Substitutions in a nanobody designed against Elongin-B

The target was Elongin-B from Neoptera, a ubiquitin-like subunit of the Elongin complex. Its site consisted mostly of loops, rich in acidic residues, beside a strand bearing hydrophobic side chains.

Target sequence: MMDVFLMIRRKKLTIFTDAKDTTTVLELKKMIEGILKVPPPSQMLFNKDSQLMEDEKTLAEYGLTSATAKAQSPAPIGLALRKENGEFEALDLTPYSAPPDLPDVMKSQETNGQEQMDQH

Starting nanobody (VHH) sequence: QVQLVESGGGLVQAGGSLRLSCAASGFTSRNYEMAWFRRAPGKEREFVAYIHYRTGLTEYTDSVKGRFTISRDHAKNTVSLQMNSLRPEDTAVYYCAKLVLTPQGTKKYWGQGTRVTVSA

Modelled complex:
């Protein structure tokens, strides 16, 4: 059971948190619920390889270990939320992919949802 | 290869009940939900209810809570919508849908629809 350090990203939102490599994805969603007040069924989490993280699996099963998720270099996890119409939004990871909201993040001129509409 | 066939629509008086059924084939992914949507004349499709394939977790739009129940029968590969205490405003074409959870958001596969008419 090893500490892992996480950077949970959605659009401009960044949440830094720690967990154990044996923490389940559902437990992580409950921690996020405590912060964002969004219930776990309305959350999707993706690791850096864009794998959808399943509730009953551990963080380690998605490559989140003490070697890859360090305090000085937290592992990124993408978050997408369910909309009022029952559908999930697209995962919006701006191409800056940088850790926290520093000027470099603000300078990133990449699009959310990445395609036709917001570049026009 | 996903095929969705709805049945059970018809004409019913207000206060009555109807049970919709959706026969589904081509279940090859674990990361999906089955859902019912409806489209009233002159309106866009709106979410009614979903059920997560593995967990059985359900959610409903507010206007149908307590009146409609979505359920799944794994053995028959069917999803049902029990509609009780029907009102004229429930009149719509009801669509069964498979909702695949992806980094690009929810991807939807539609059935052909079954008409429900609730007379005053």
């Amino acid at each position: 059971m090893m500490d892992v350090f996480l950077m949970i990203r959605r659009k401009k939102l960044t949440i830094f948190t720690d967990a154990k490599d044996t923490t389940t994805v559902l437990e992580l969603k409950k921690m996020i619920e405590g912060i964002l007040k969004v219930p776990p069924p309305s959350q999707m989490l993706f690791n850096k390889d864009s794998q959808l993280m399943e509730d009953e699996k551990t963080l380690a099963e998605y490559g989140l270990t003490s070697a890859t998720a360090k305090a000085q270099s937290p592992a990124p996890i993408g978050l997408a939320l369910r909309k009022e119409n029952g559908e999930f939004e697209a995962l919006d990871l701006t191409p800056y992919s940088a850790p926290p909201d520093l000027p470099d993040v603000m300078k990133s001129q990449e699009t959310n949802g990445q395609e036709q509409m917001d570049q026009h | 290869q996903v095929q969705l066939v709805e049945s059970g629509g018809g004409l019913v008086q207000a206060g009555g009940s109807l049970r919709l059924s959706c026969a589904a084939s081509g279940f090859t992914s674990r990361n999906y939900e089955m859902a019912w949507f409806r489209r009233a004349p002159g309106k866009e499709r709106e979410f009614v209810a979903y059920i997560h394939y593995r967990t059985g977790l359900t959610e409903y739009t507010d206007s149908v809570k307590g009146r409609f129940t979505i359920s799944r029968d794994h053995a028959k590969n069917t999803v049902s919508l029990q509609m009780n205490s029907l009102r004229p405003e429930d009149t719509a074409v009801y669509y069964c849908a498979k909702l695949v959870l992806t980094p690009q958001g929810t991807k939807k596969y539609w059935g052909q629809g079954t008409r429900v008419t609730v007379s005053a």

All structures and binding outcomes here were computed, not measured. Numbering runs sequentially along each chain rather than by an antibody scheme, and residues belong to the binder unless marked as the target's. Each round modified the working design, meaning the best design up to that point.

1. E33R/Q104I/G105M replaced CDR1 Glu33, which formed a salt bridge with target Arg82, and two CDR3 residues that grazed target Ala90. The set was a large predicted loss for binding. No reliable pose emerged; Arg33 may have repelled target Arg82, although its effect was not isolated.

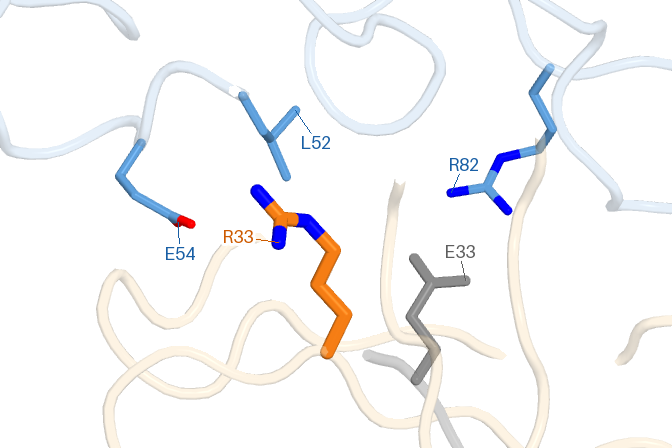
E33R is shown near target Leu52, Glu54 and Arg82, with the old side chain gray, the new one orange and target residues blue. In every panel, a dashed line is a polar contact in that particular model; the description keeps to bonds found in a majority of the models.

2. R54F/L101P/T106P altered CDR2 Arg54, paired with target Glu54 and Glu56; CDR3 Leu101, against target Met44 and Phe88; and Thr106, hydrogen-bonded to the backbone of target Phe88. Taken together, these appeared to disfavor modelled binding strongly. The binder could not be placed with confidence. Phenylalanine cannot form salt bridges, and proline lacks a backbone NH, so several interactions were probably at risk.

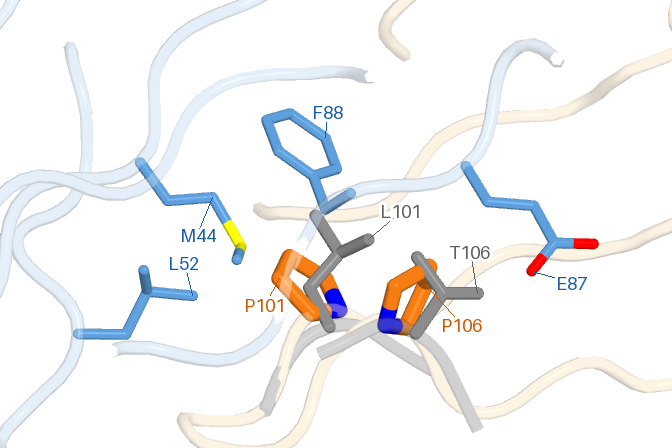
L101P and T106P are shown with target Met44, Leu52, Glu87 and Phe88.

3. R54S/T102E/G105T changed the salt-bridging Arg54, along with Thr102, which skimmed target Met44 and Phe46, and Gly105, which skimmed target Phe88 through Ala90. Given these substitutions, the model expected greatly diminished binding. The pose was uncertain; removing a positive charge while adding a negative one plausibly suited this acidic site poorly.

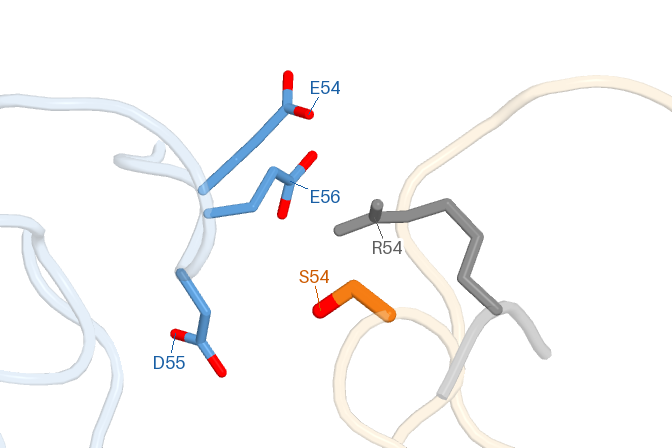
R54S is shown with target Glu54, Asp55 and Glu56.

4. N31F/Q104R/K108D replaced CDR1 Asn31, resting on target Leu52, the peripheral Gln104, and CDR3 Lys108, salt-bridged to target Glu87. The combination was a large loss for predicted binding. No dependable complex resulted, and repulsion between Asp108 and target Glu87 was one possible cause.

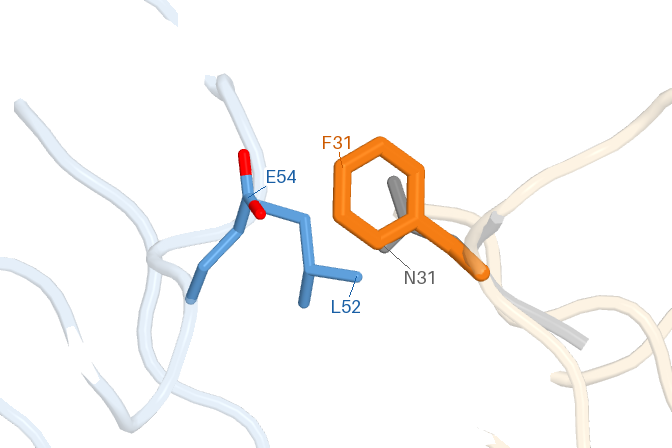
N31F is shown with target Leu52 and Glu54.

5. N31S/Q104D shortened Asn31, against target Leu52, and Gln104, just touching target Ala90. Taken as a pair, they appeared to disfavor computed binding sharply. The model found no convincing pose, and the modest original contacts did not explain so large an effect.

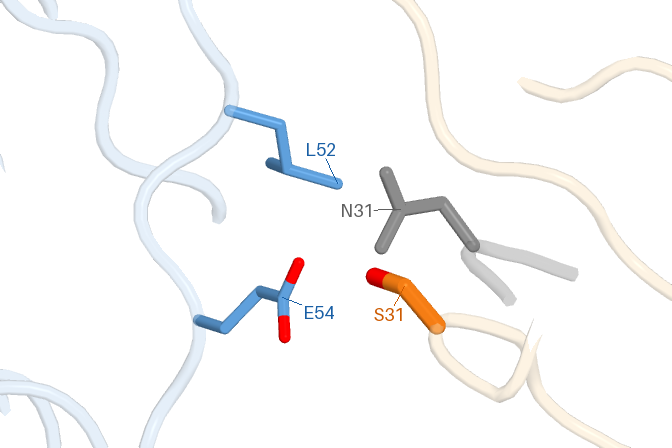
N31S is shown with target Leu52 and Glu54.

6. P103L/Q104Y changed Gln104 and its neighbor Pro103, which lay against target Phe46 and Leu91 and shared a backbone hydrogen bond with the latter. Given this pair, the model expected much weaker binding. Placement was unreliable, perhaps because added bulk or the loss of proline's rigidity reshaped CDR3.

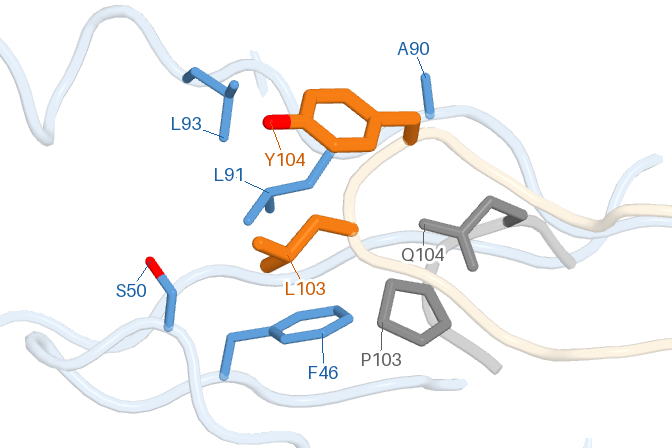
P103L/Q104Y is shown with target Phe46, Ala90 and Leu91.

7. E33D/Y50F/L57R altered both partners of target Arg82, Glu33 and the hydrogen-bonding CDR2 Tyr50, plus Leu57, which contacted target Pro41. The set was a large predicted loss for binding. No pose was trustworthy; possibly the charged Arg57 was ill suited to a nonpolar contact near target Arg82.

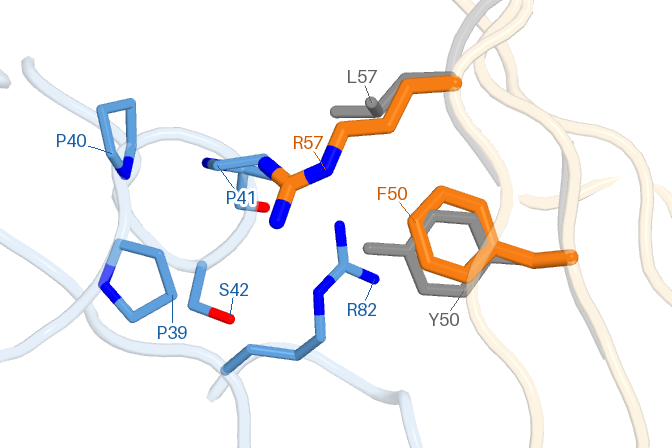
L57R and Y50F are overlaid on the earlier design's pose, near target Pro39, Pro41 and Arg82.

8. N31H replaced the asparagine resting on target Leu52. Taken on its own, it appeared to favor modelled binding, and the variant became the working design. His31 kept that contact and also reached target Glu54, suggesting that its larger, still polar ring suited a boundary between nonpolar and acidic surface.

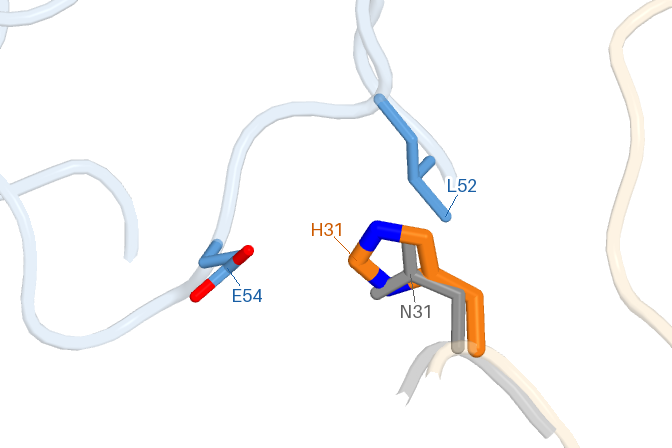
N31H is shown with target Leu52 and Glu54.

9. H31N/T102L exchanged His31, against target Leu52 and Glu54, and Thr102, at the edge of target Met44 and Phe46. Given both, the model expected greatly diminished binding. Asn31 gave up target Glu54, undoing the previous gain. The size of the drop suggested a further cost from Leu102, which its still marginal contacts did not explain.

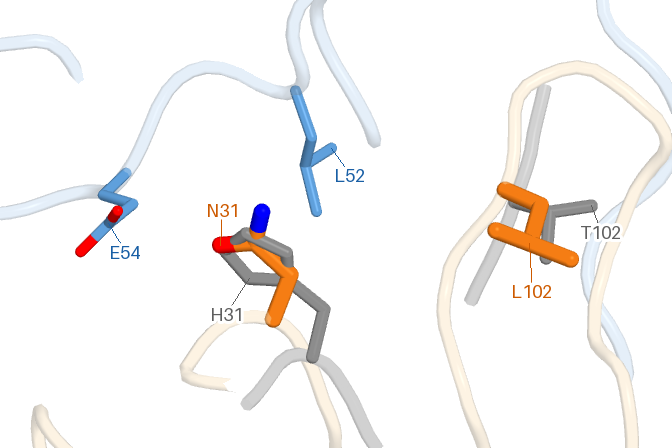
H31N/T102L is shown with target Leu52 and Glu54.

10. T55S removed a methyl group from CDR2 Thr55, which brushed target Asp55. It was predicted to be roughly binding-neutral and was not kept. Ser55 made no consistent contact, while Leu101 gained one with target Leu52; the methyl apparently mattered little in this design.

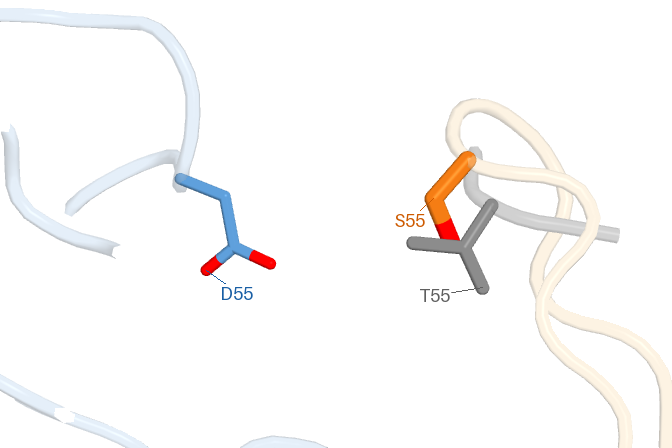
T55S is shown with target Asp55.

11. L101Y/P103Y/Q104Y replaced residues touching target Phe88, Phe46 and, faintly, Ala90, respectively. Taken together, the tyrosines appeared to disfavor computed binding strongly. The complex was poorly defined, possibly because three large rings crowded the CDR3 interface.

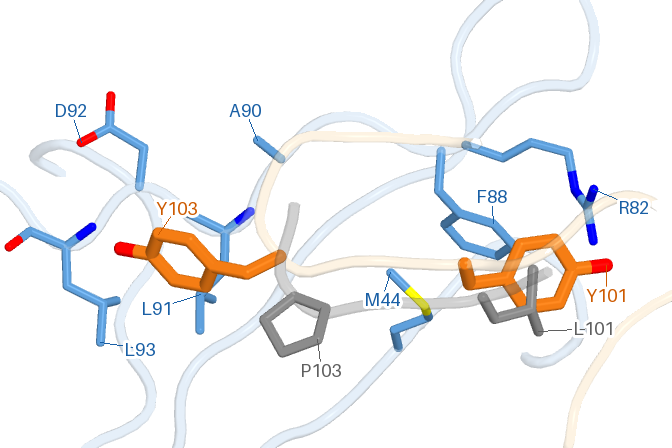
P103Y and L101Y are overlaid on the earlier design's pose, near target Met44, Phe88 and Leu91.

12. R54Y/P103M/G105I changed Arg54, bridging target Glu54 and Glu56; Pro103, on target Phe46; and Gly105, grazing target Phe88 through Ala90. Given this set, the model expected far weaker binding. No credible pose remained; the lost charge or altered backbone preferences in CDR3 could have been responsible.

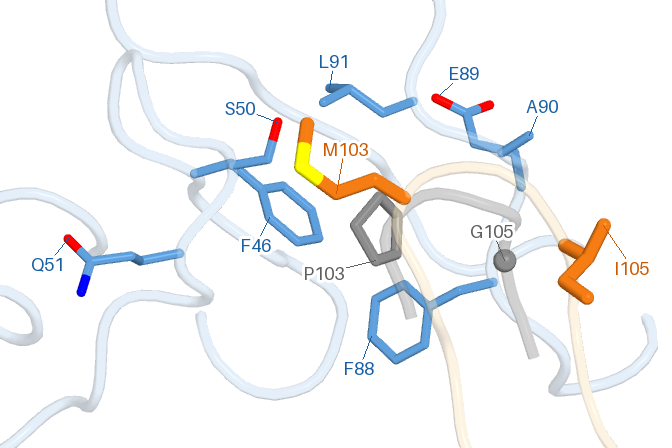
P103M and G105I are overlaid on the earlier design's pose, near target Phe46, Phe88 and Leu91.

13. Y50W/G105A/T106N altered Tyr50, against target Arg82, the lightly engaged Gly105, and Thr106, which contacted target Glu87 and hydrogen-bonded to target Phe88. The set was a predicted loss for binding. Trp50 added target Pro41, and Ala105 settled against target Ala90. Asn106 retained a hydrogen bond to target Phe88 but lost the backbone-to-backbone pairing and the contact with target Glu87, which may have outweighed the new packing.

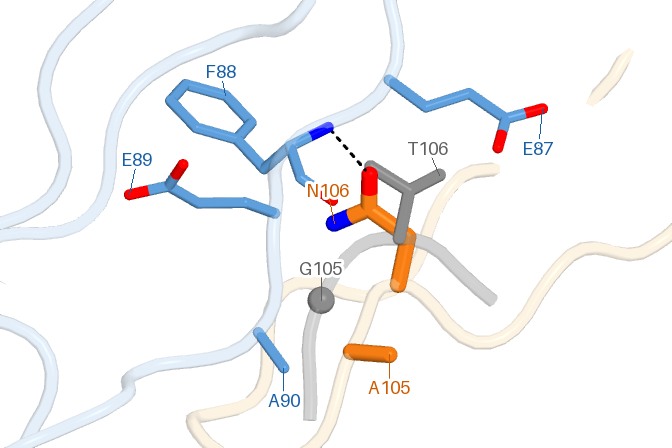
T106N and G105A are shown with target Glu87, Phe88, Glu89 and Ala90.

14. H52T/Q104E/T106S changed CDR2 His52, which had no stable contact; Gln104, near target Ala90; and Thr106, paired with target Phe88. Taken together, they appeared to favor modelled binding and were carried forward. Ser106 preserved threonine's contacts, probably because it too carries a short hydroxyl side chain. Thr52 and Glu104 added none, but framework Phe47 met target Gly86 and Leu101 met target Leu52, suggesting a closer fit attributable to no single substitution.

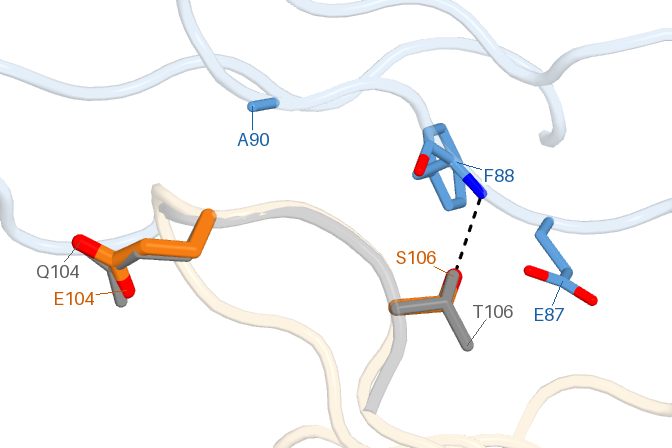
T106S and Q104E are shown with target Glu87, Phe88 and Ala90.

15. E33G/T102S replaced Glu33, salt-bridged to target Arg82, and Thr102, skimming target Met44 and Phe46. Given this pair, the model expected improved binding, and both entered the working design. Gly33 made no lasting contact, Ser102 stayed marginal, Tyr50 lost a hydrogen bond to target Arg82, and Ser106 no longer lay against target Glu87. However, Phe37, Phe47 and Tyr50 gained contacts with target Gly86, Arg82 and Phe88, respectively. The smaller side chains may have let these aromatic residues approach more closely.

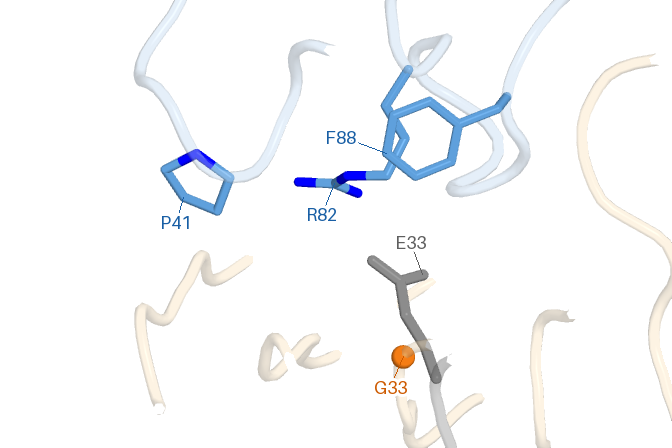
E33G is shown with target Pro41, Arg82 and Phe88.

16. T52S/L99V trimmed Thr52, by then resting on target Pro41, and CDR3 Leu99, which grazed target Gly86 and Glu87. The pair was a large loss for predicted binding. No reliable pose was obtained; either trim could have removed packing that supported the interface.

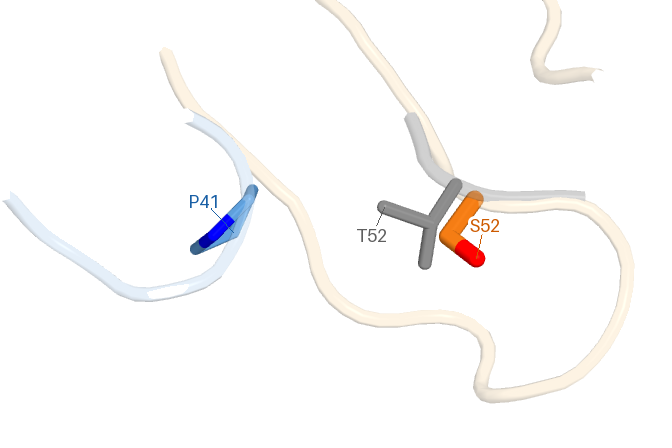
T52S is shown with target Pro41.

17. T52M/R54I/P103L replaced Thr52, on target Pro41; Arg54, salt-bridged to target Glu54; and Pro103, on target Phe46. Taken as a set, they appeared to disfavor modelled binding strongly. Leu103 kept proline's contacts, whereas Met52 and Ile54 only brushed the target, and Thr55 lost a hydrogen bond to target Asp55. Tyr50 and Leu101 also lost packing. The pattern pointed to disruption originating in CDR2.

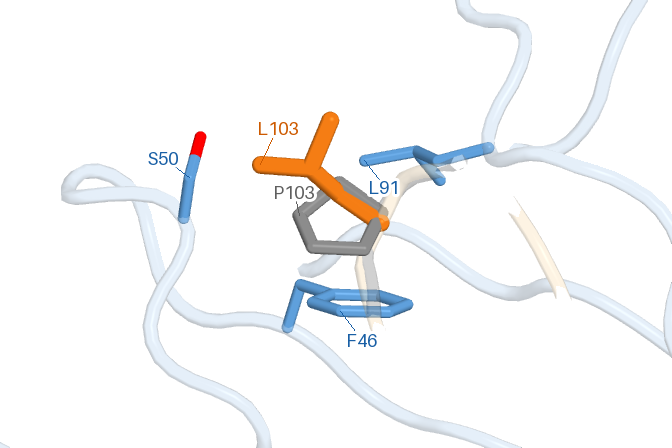
P103L is shown with target Phe46, Ser50 and Leu91.

The best design came from round 15 and carried N31H/E33G/H52T/T102S/Q104E/T106S. It was predicted to bind far better than the starting nanobody, with a confidently modelled interface.

Final sequence: QVQLVESGGGLVQAGGSLRLSCAASGFTSRHYGMAWFRRAPGKEREFVAYITYRTGLTEYTDSVKGRFTISRDHAKNTVSLQMNSLRPEDTAVYYCAKLVLSPEGSKKYWGQGTRVTVSA

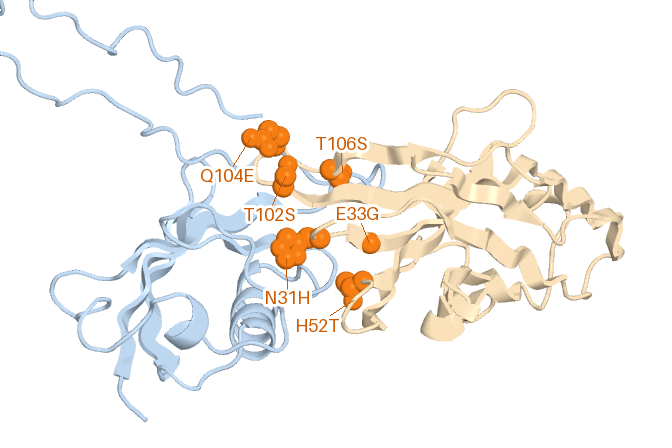
The final complex is shown with the target pale blue, the binder pale orange and side chains differing from the start as orange spheres.

Overall, the predictions favored positive side chains facing the target's acidic loops: Arg54 at target Glu54 and Lys108 at target Glu87. They favored compact nonpolar residues in CDR3, with Leu101 on target Met44, Leu52 and Phe88, and Pro103 on target Phe46. Backbone hydrogen bonds joined position 103 to target Leu91 and position 106, as serine or threonine, to target Phe88.

Histidine at 31, spanning target Leu52 and Glu54, was the only predicted gain isolated to one substitution. The preferred design also set Tyr50, Thr52, Leu57 and Glu59 around target Pro41, Thr55 at target Asp55, and aromatic rings against target Arg82 and Gly86, with small residues at 33 and 102 and no need for the salt bridge to target Arg82.

The predictions disfavored sets that removed Arg54, reversed the charge at 33 or 108, added bulky residues or new prolines to CDR3, or trimmed Thr52 and Leu99. Because those substitutions came in combinations, their individual costs remained uncertain.